Changes to a minibinder against a bacterial flavin reductase like domain-containing protein

Target sequence: MAEEQVIRSRRIEIDPIAETLEMFTYGLYIIGSRGSDNVNGMMADWVMQVSFQPRLVACSLEKNSTTLRNLRETGVFTVNLLAAEDRELARKFAQPRDASKIQGRSETGSALIYDKMRGIPYWDGEHTACPILQAGLAYVECEVHELIDLGDHVLAVGRVLTCAVLRESTELLTNRILGWSYAG

Starting binder, 94 residues: SGEPVFIYTSPFSGKEYQIRNEEDLKALKKGLEEELEAYENSEEKDSPNGKRKISLLKEAIELVEQLIEFGLDPENQKFIIRMLMKVSRSLLKP

Predicted complex (target, then binder):
Amino acid sequence: MAEEQVIRSRRIEIDPIAETLEMFTYGLYIIGSRGSDNVNGMMADWVMQVSFQPRLVACSLEKNSTTLRNLRETGVFTVNLLAAEDRELARKFAQPRDASKIQGRSETGSALIYDKMRGIPYWDGEHTACPILQAGLAYVECEVHELIDLGDHVLAVGRVLTCAVLRESTELLTNRILGWSYAG
Amino acid sequence: SGEPVFIYTSPFSGKEYQIRNEEDLKALKKGLEEELEAYENSEEKDSPNGKRKISLLKEAIELVEQLIEFGLDPENQKFIIRMLMKVSRSLLKP
């Protein structure tokens, strides 16, 4: 019985743990992925470097995410770094326009994902075939090193294959700059 | 398979909104608008607590409006959904 975790506000009480966790500041990134039948980009903020040797980065992904399913299928992903000035590009990944670009074709809704990159210029990563945003600040191509079940999320640990900085910026995009929160 | 994408429970009435689609979002929006109107017509509307709750209710309505406009894909709208839960917790505080 594998049921999706439903986000619930019932029985809301004062929650000092949630309030404290909401104080963390995170960068905001676009995780690029490719599955057998789609190309996807997802805004994520639970991203960090976790090792120097080997060079490892990690991102925490919801269990029912299209991104996680793609990582399980292909074992690769990209992390696209954004500057503060790129907030409108980032919003495109959190605010898709309409359902006509997304057609249901599987019980998980995976057919809807291939259109998230429509209208967004990107290259296929040389090592991963995952999208690298042409308008991004920098990127890292990763192969999955480990997927760690944490509960309602899976921590995807990636080994860095290659990277590049695409342009200069003085300020990286963060959840504080965007005014958004994914915590609690 | 029919499970809601999220469940919003009013901190004022305890009413539970199981959100699966746009129709459910519109019902939630209407409930929030009724709560906002009640606060705006109350003697507390000009108090610091009343102003805070009015502001939070307006924020919740705006977040629900974004979900109506953009959809209910949990990956795509995860930030908006969590911000709505944060506003709900803030509304509970005295």
């Amino acid at each position: 019985m594998a049921e999706e975790q439903v986000i619930r506000s019932r029985r809301i009480e004062i929650d000092p743990i949630a309030e404290t966790l909401e104080m963390f500041t995170y960068g905001l990134y676009i995780i690029g992925s490719r599955g057998s039948d789609n190309v996807n980009g997802m805004m994520a903020d639970w991203v960090m470097q976790v090792s120097f040797q080997p060079r490892l980065v990690a991102c925490s992904l919801e269990k029912n995410s299209t991104t996680l399913r793609n990582l399980r299928e292909t074992g690769v992903f990209t992390v696209n770094l954004l500057a503060a000035e790129d907030r409108e590009l980032a919003r495109k990944f959190a605010q898709p326009r309409d359902a006509s670009k997304i057609q249901g074709r599987s019980e998980t809704g995976s057919a809807l994902i291939y259109d998230k990159m429509r209208g967004i210029p990107y290259w296929d990563g040389e090592h991963t075939a995952c999208p690298i945003l042409q308008a991004g600040l920098a990127y890292v191509e990763c192969e999955v090193h480990e997927l760690i079940d944490l509960g309602d999320h899976v921590l995807a640990v990636g080994r860095v294959l290659t990277c590049a900085v695409l342009r200069e910026s003085t300020e990286l995009l963060t959840n504080r700059i965007l005014g958004w929160s994914y915590a609690g | 398979s029919g499970e809601p994408v999220f469940i919003y429970t009013s901190p004022f009435s305890g009413k539970e909104y199981q959100i699966r689609n746009e129709e459910d979002l519109k019902a939630l929006k209407k409930g929030l608008e009724e709560e906002l109107e009640a606060y705006e017509n109350s003697e507390e509307k000009d108090s610091p607590n009343g102003k805070r709750k009015i502001s939070l209710l307006k924020e919740a309505i705006e977040l629900v409006e974004q979900l109506i406009e953009f959809g209910l894909d949990p990956e795509n709208q995860k930030f908006i959904i969590r911000m709505l839960m944060k506003v709900s917790r803030s509304l509970l505080k005295p």

The site has two main parts. The target's N-terminal stretch, roughly Val6 to Glu22, meets the binder's first strand and much of its third helix. A second surface, including target Met43, Thr67, Pro96, Lys116 and Trp180 to Tyr182, meets the end of the binder's second helix, the following loop and the start of the third helix.

All structures and binding outcomes here are computed predictions, not measurements. Each candidate is made from the best design so far, called the parent, and compared with it.

The first candidate carries L92F, late in the third helix, where leucine rests against target Ile12 and Glu13. L92F is expected to lower affinity for the target sharply. No reliable bound arrangement emerges, so there are no new contacts to read. Possibly the rigid aromatic ring does not fit where the smaller leucine does.

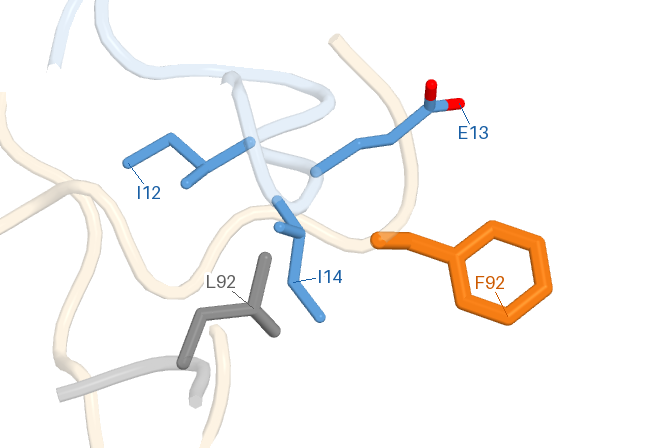
L92F laid onto the parent's pose, with the old side chain gray, the new one orange, and target Ile12, Glu13 and Ile14 blue. Throughout, dashed lines are the polar contacts of just the one model drawn; a bond that most other predictions lack is treated as absent in the text.

E3D shortens an acidic loop residue that only grazes target Val6. Here's my read on the prediction: probably no real difference, so the parent stays. Asp3 has no lasting target contact, and binder Met83 loses its contact with target Ser181. Neither contact seems to count for much.

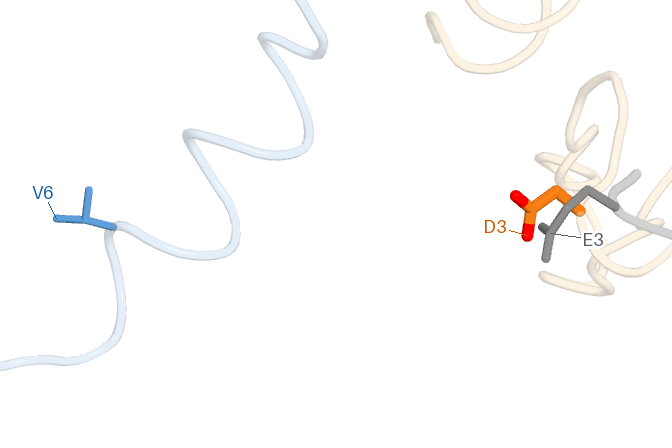
E3D beside target Val6.

F70V changes a second-helix residue whose ring lies against target Gln95 and Arg97. Predicted binding after F70V is weaker. The binder can no longer be placed with confidence. Valine probably lacks the reach to cover this target loop, and its branching near the backbone suits a helix poorly.

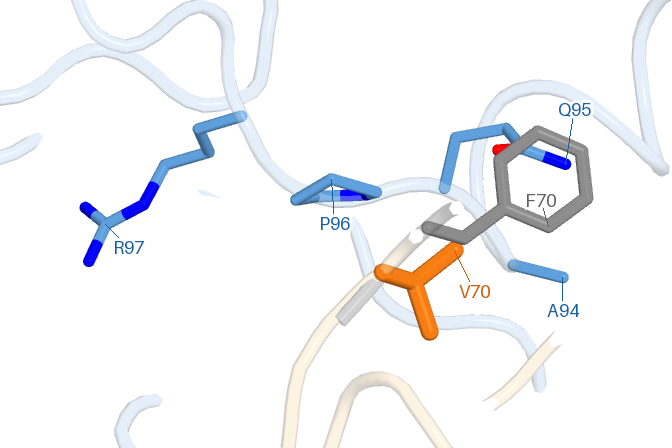
F70V with the target stretch from Ala94 to Arg97.

R89Y replaces a third-helix arginine that touches target Ala18 and forms a salt bridge with target Glu22. If I had to sum up the prediction for R89Y, it'd be much worse. The pose becomes uncertain. Tyrosine has no positive charge to offer the glutamate, which is a likely cause.

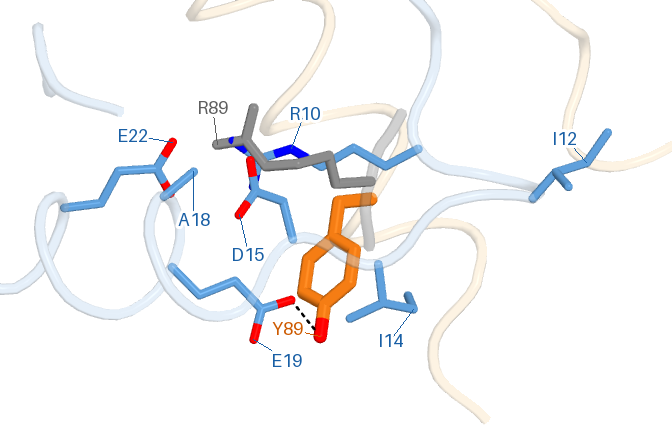
R89Y among target residues including Ala18, Glu19 and Glu22.

Q77Y falls in the loop before the third helix, where glutamine just brushes target Ala94. The modelled affinity of the Q77Y variant, set against the parent, comes out behind. There is no dependable complex to inspect, and so light an original contact does not explain the loss.

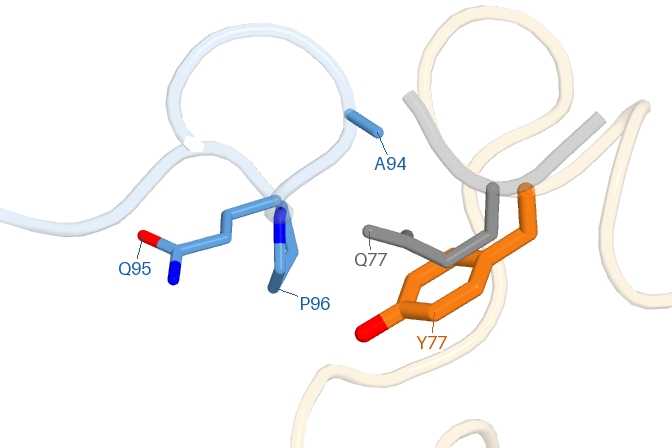
Q77Y near target Ala94, Gln95 and Pro96.

In the same loop, N76D changes an asparagine that lies against target Pro96 and Lys116 and hydrogen bonds to the lysine. N76D is expected to raise affinity for the target. Asp76 stays against Lys116 and now forms a salt bridge with it. The likely benefit is a complementary charge with almost no change in shape. This candidate becomes the parent.

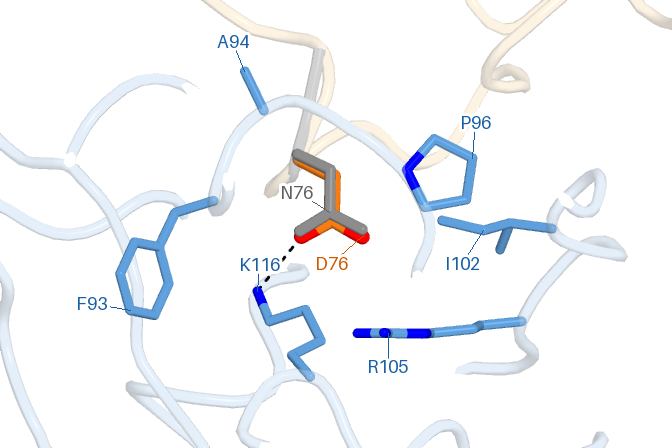
N76D with nearby target residues including Pro96 and Lys116.

T9E sits in the first strand, where the current parent's threonine contacts target Ile12. My read on T9E: probably a loss in predicted affinity. Glu9 lies against target Arg11 and makes a backbone hydrogen bond to target Ser9, but forms no salt bridge. These contacts may not repay the loss of threonine, which favors strands and offers the isoleucine a methyl group.

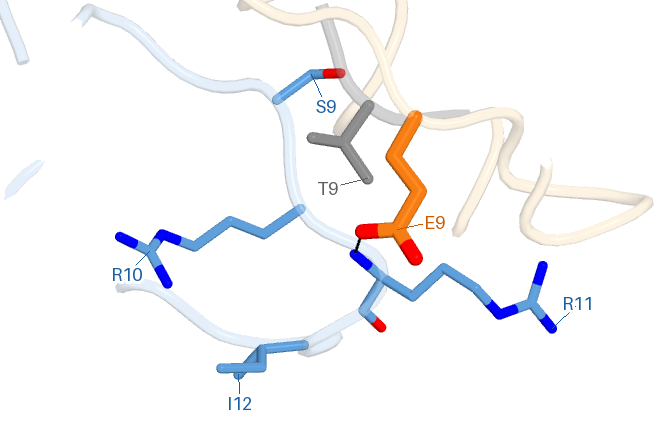
T9E alongside target Ser9 through Ile12.

Y39R changes a first-helix tyrosine that has no persistent contact with the target. Computed binding after Y39R is stronger. Arg39 has no such contact either, so the interface does not explain the result. An effect on the binder's own fold or overall charge is possible. Y39R joins N76D in the parent.

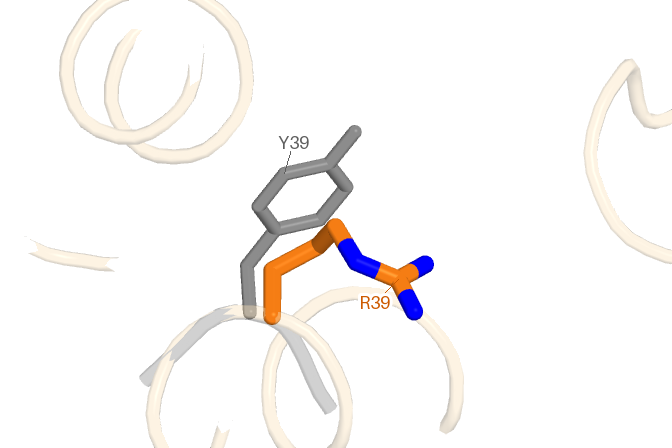
Y39R, with no target residue close enough to be drawn.

F79P, early in the third helix, replaces a ring nestled among target Leu28, Met43, Asp45, Trp180 and Tyr182. Summed up briefly, the prediction for F79P is far worse. No convincing pose is found. Proline probably leaves this largely hydrophobic pocket unfilled, and it may also distort the helix.

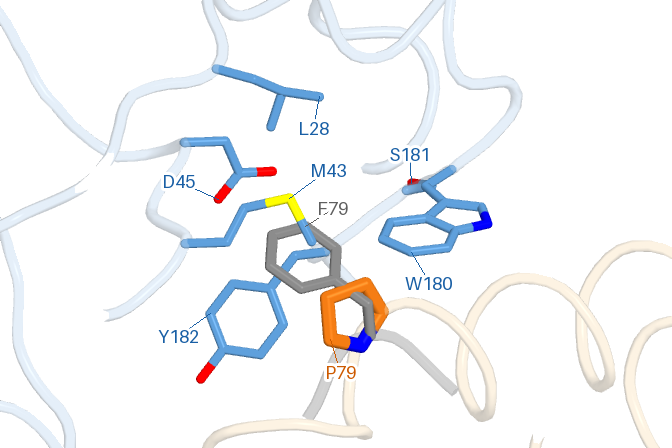
F79P amid target residues including Leu28, Met43, Trp180 and Tyr182.

D76K reverses the charge of the loop aspartate, which in this parent touches target Pro96 and pairs with target Lys116. The predicted affinity of the D76K variant comes out far behind the parent's. Its placement on the target is unresolved. Repulsion between the lysines would fit the series at this position: negative ahead of neutral, and positive strongly disfavored.

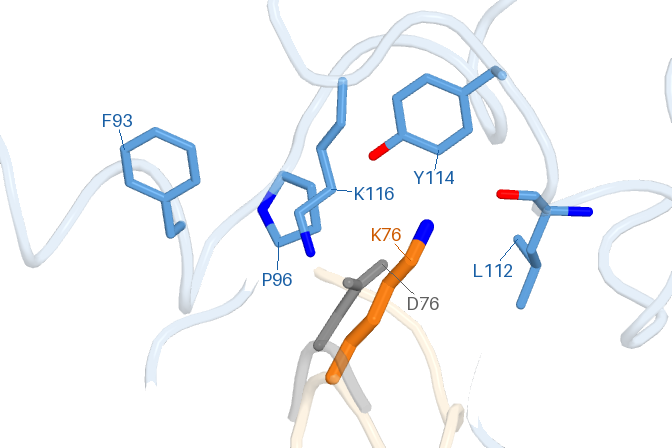
D76K laid onto the parent's pose, near target Pro96, Tyr114 and Lys116.

F6R changes a first-strand phenylalanine that leans on target Ile12. F6R is expected to lower affinity greatly. The prediction settles on no trustworthy complex. A charged side chain is presumably a poor partner for isoleucine, and the ring may also support the binder's fold.

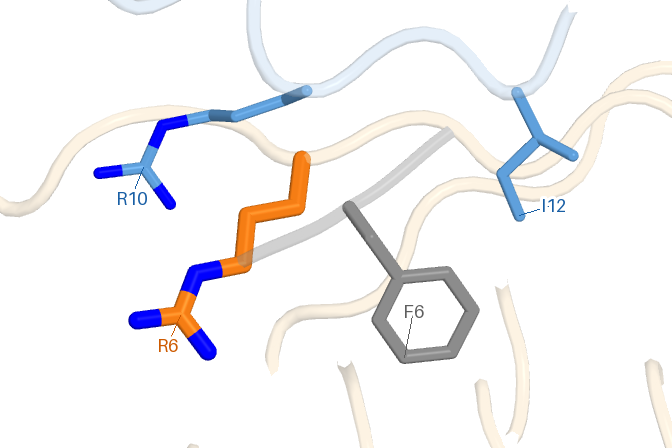
F6R laid onto the parent's pose, beside target Arg10 and Ile12.

Q77L returns to the loop glutamine, now in glancing contact with target Ala94 and Pro96. My read on Q77L: probably a large loss in modelled affinity. The binder has no well-defined pose. Since leucine and tyrosine both fall behind, the loop may need a flexible polar residue here, although the contacts cannot confirm it.

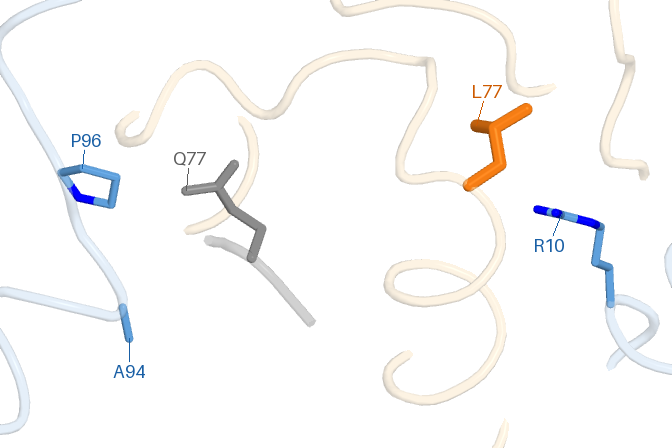
Q77L laid onto the parent's pose, with target Arg10, Ala94 and Pro96.

F70M puts a flexible side chain in place of the second-helix ring, which in this parent rests on target Gln95. Binding after F70M is predicted to be weaker. Met70 touches target Ala94 and Pro96 instead, and binder Glu69 also picks up Pro96. Taken with the valine result, this suggests that the broad, flat ring matters beyond being hydrophobic.

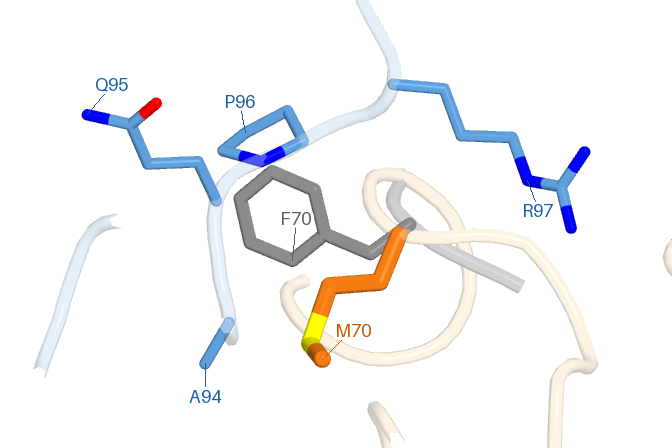
F70M next to target Ala94, Gln95, Pro96 and Arg97.

M83L changes a third-helix methionine lying against target Trp180. In a word, the computed outcome for M83L is worse. Leu83 still touches the tryptophan, but the binder's pose shifts. The shorter, branched leucine may keep that contact only at some cost to the fit elsewhere.

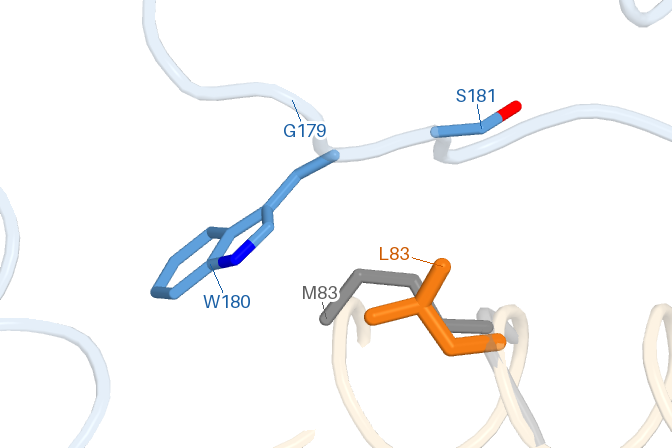
M83L with target Gly179, Trp180 and Ser181.

F79Y adds a hydroxyl to the ring held by target Leu28, Met43, Asp45, Trp180 and Tyr182. Set against the parent, the expected affinity of the F79Y variant comes out behind. Tyr79 hydrogen bonds to target Asp45 and the Met43 backbone, and reaches target Ala94. However, it leaves Leu28, and binder Phe70 loses target Gln95. The new hydrogen bonds may not make up for the lost packing and the cost of stripping water from the hydroxyl.

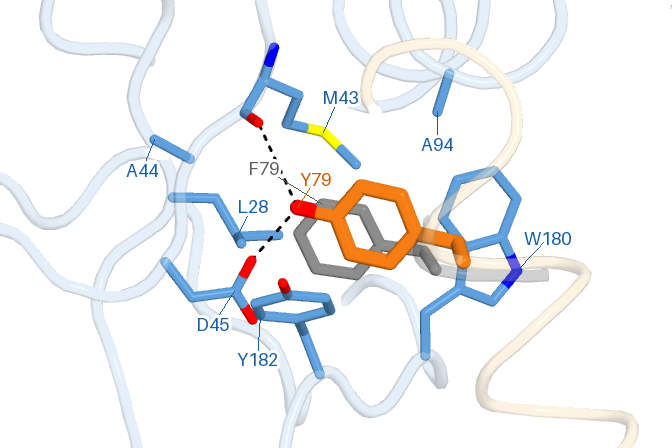
F79Y among target residues including Leu28, Met43, Asp45 and Tyr182.

S88L replaces a third-helix serine that touches target Ile12. S88L is expected to raise affinity for the target. Leu88 keeps the same partner. Elsewhere, binder Pro74 gains target Asn64, and binder Arg89 trades target Ala18 for Ile14. Leucine probably covers Ile12 with more nonpolar surface, and it also favors a helix more than serine does. S88L is carried into the parent.

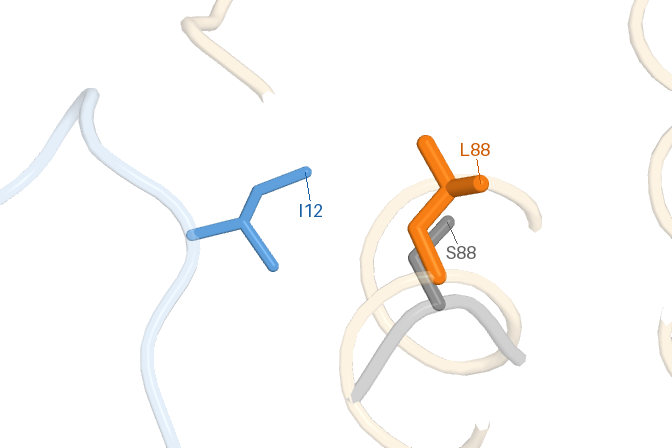
S88L beside target Ile12.

E75Q neutralizes a loop glutamate that forms a salt bridge with target Lys116 and lies against target Met42 and Ser65. It also hydrogen bonds to target Asn40 and Thr67 and to the backbone of Thr66 and Thr67. My read on E75Q: probably a loss in predicted affinity. Gln75 contacts only target Asn64, hydrogen bonding to its backbone. Binder Asp76 loses Lys116 and binder Pro74 loses Asn64, while binder Gln77 gains target Pro96. The carboxylate, which accepts hydrogen bonds on both oxygens, seems to position the whole loop.

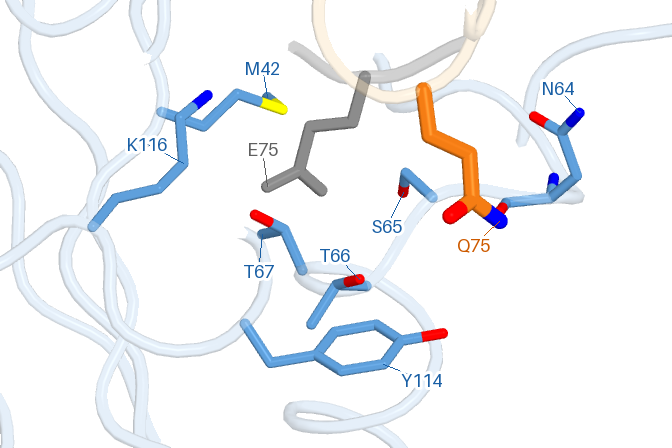
E75Q with target Met42, Asn64 through Thr67, Tyr114 and Lys116.

The best design overall is Y39R+N76D+S88L. It is predicted to bind far better than the start, and its interface is modelled with confidence.

Final sequence: SGEPVFIYTSPFSGKEYQIRNEEDLKALKKGLEEELEARENSEEKDSPNGKRKISLLKEAIELVEQLIEFGLDPEDQKFIIRMLMKVLRSLLKP

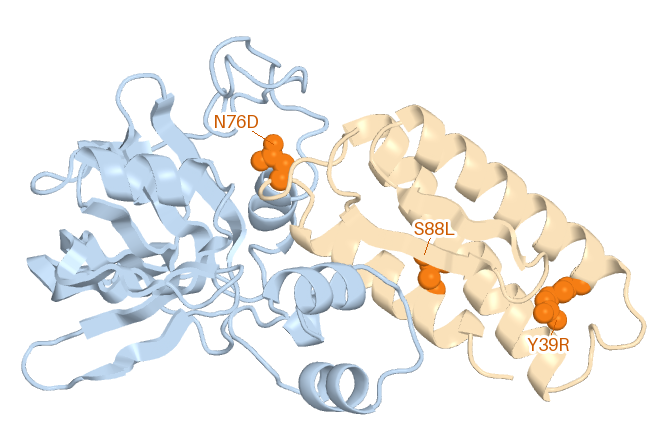
The whole final complex, with the target pale blue, the binder pale orange, and the side chains of Y39R+N76D+S88L as orange spheres.

The predictions favor a binder with an acidic loop facing target Lys116: glutamate at position 75, which also hydrogen bonds around target Thr67, and aspartate at 76. Nearby they favor phenylalanine at binder position 79 for the pocket lined by target Leu28, Met43, Trp180 and Tyr182, methionine at 83 against target Trp180, and phenylalanine at 70 against target Gln95 to Arg97.

Along the target's N-terminal stretch, they favor nonpolar cover for Ile12 from binder Phe6, Leu88 and Leu92, with binder Ile7 pairing backbone to backbone. Binder Arg89 and Lys93 supply positive charges for target Glu22 and Glu19. Arg39 and Gln77 in the binder are also preferred, for reasons the contacts leave open.

The predictions disfavor neutralizing binder position 75, a positive charge at 76, tyrosine at 89, and the charged replacements tried at 6 and 9. They also disfavor proline at 79, valine or methionine at 70, and leucine or tyrosine at 77. Even the conservative changes F79Y, M83L and L92F are expected to cost affinity, which suggests that these contacts depend on side-chain shape as well as chemistry.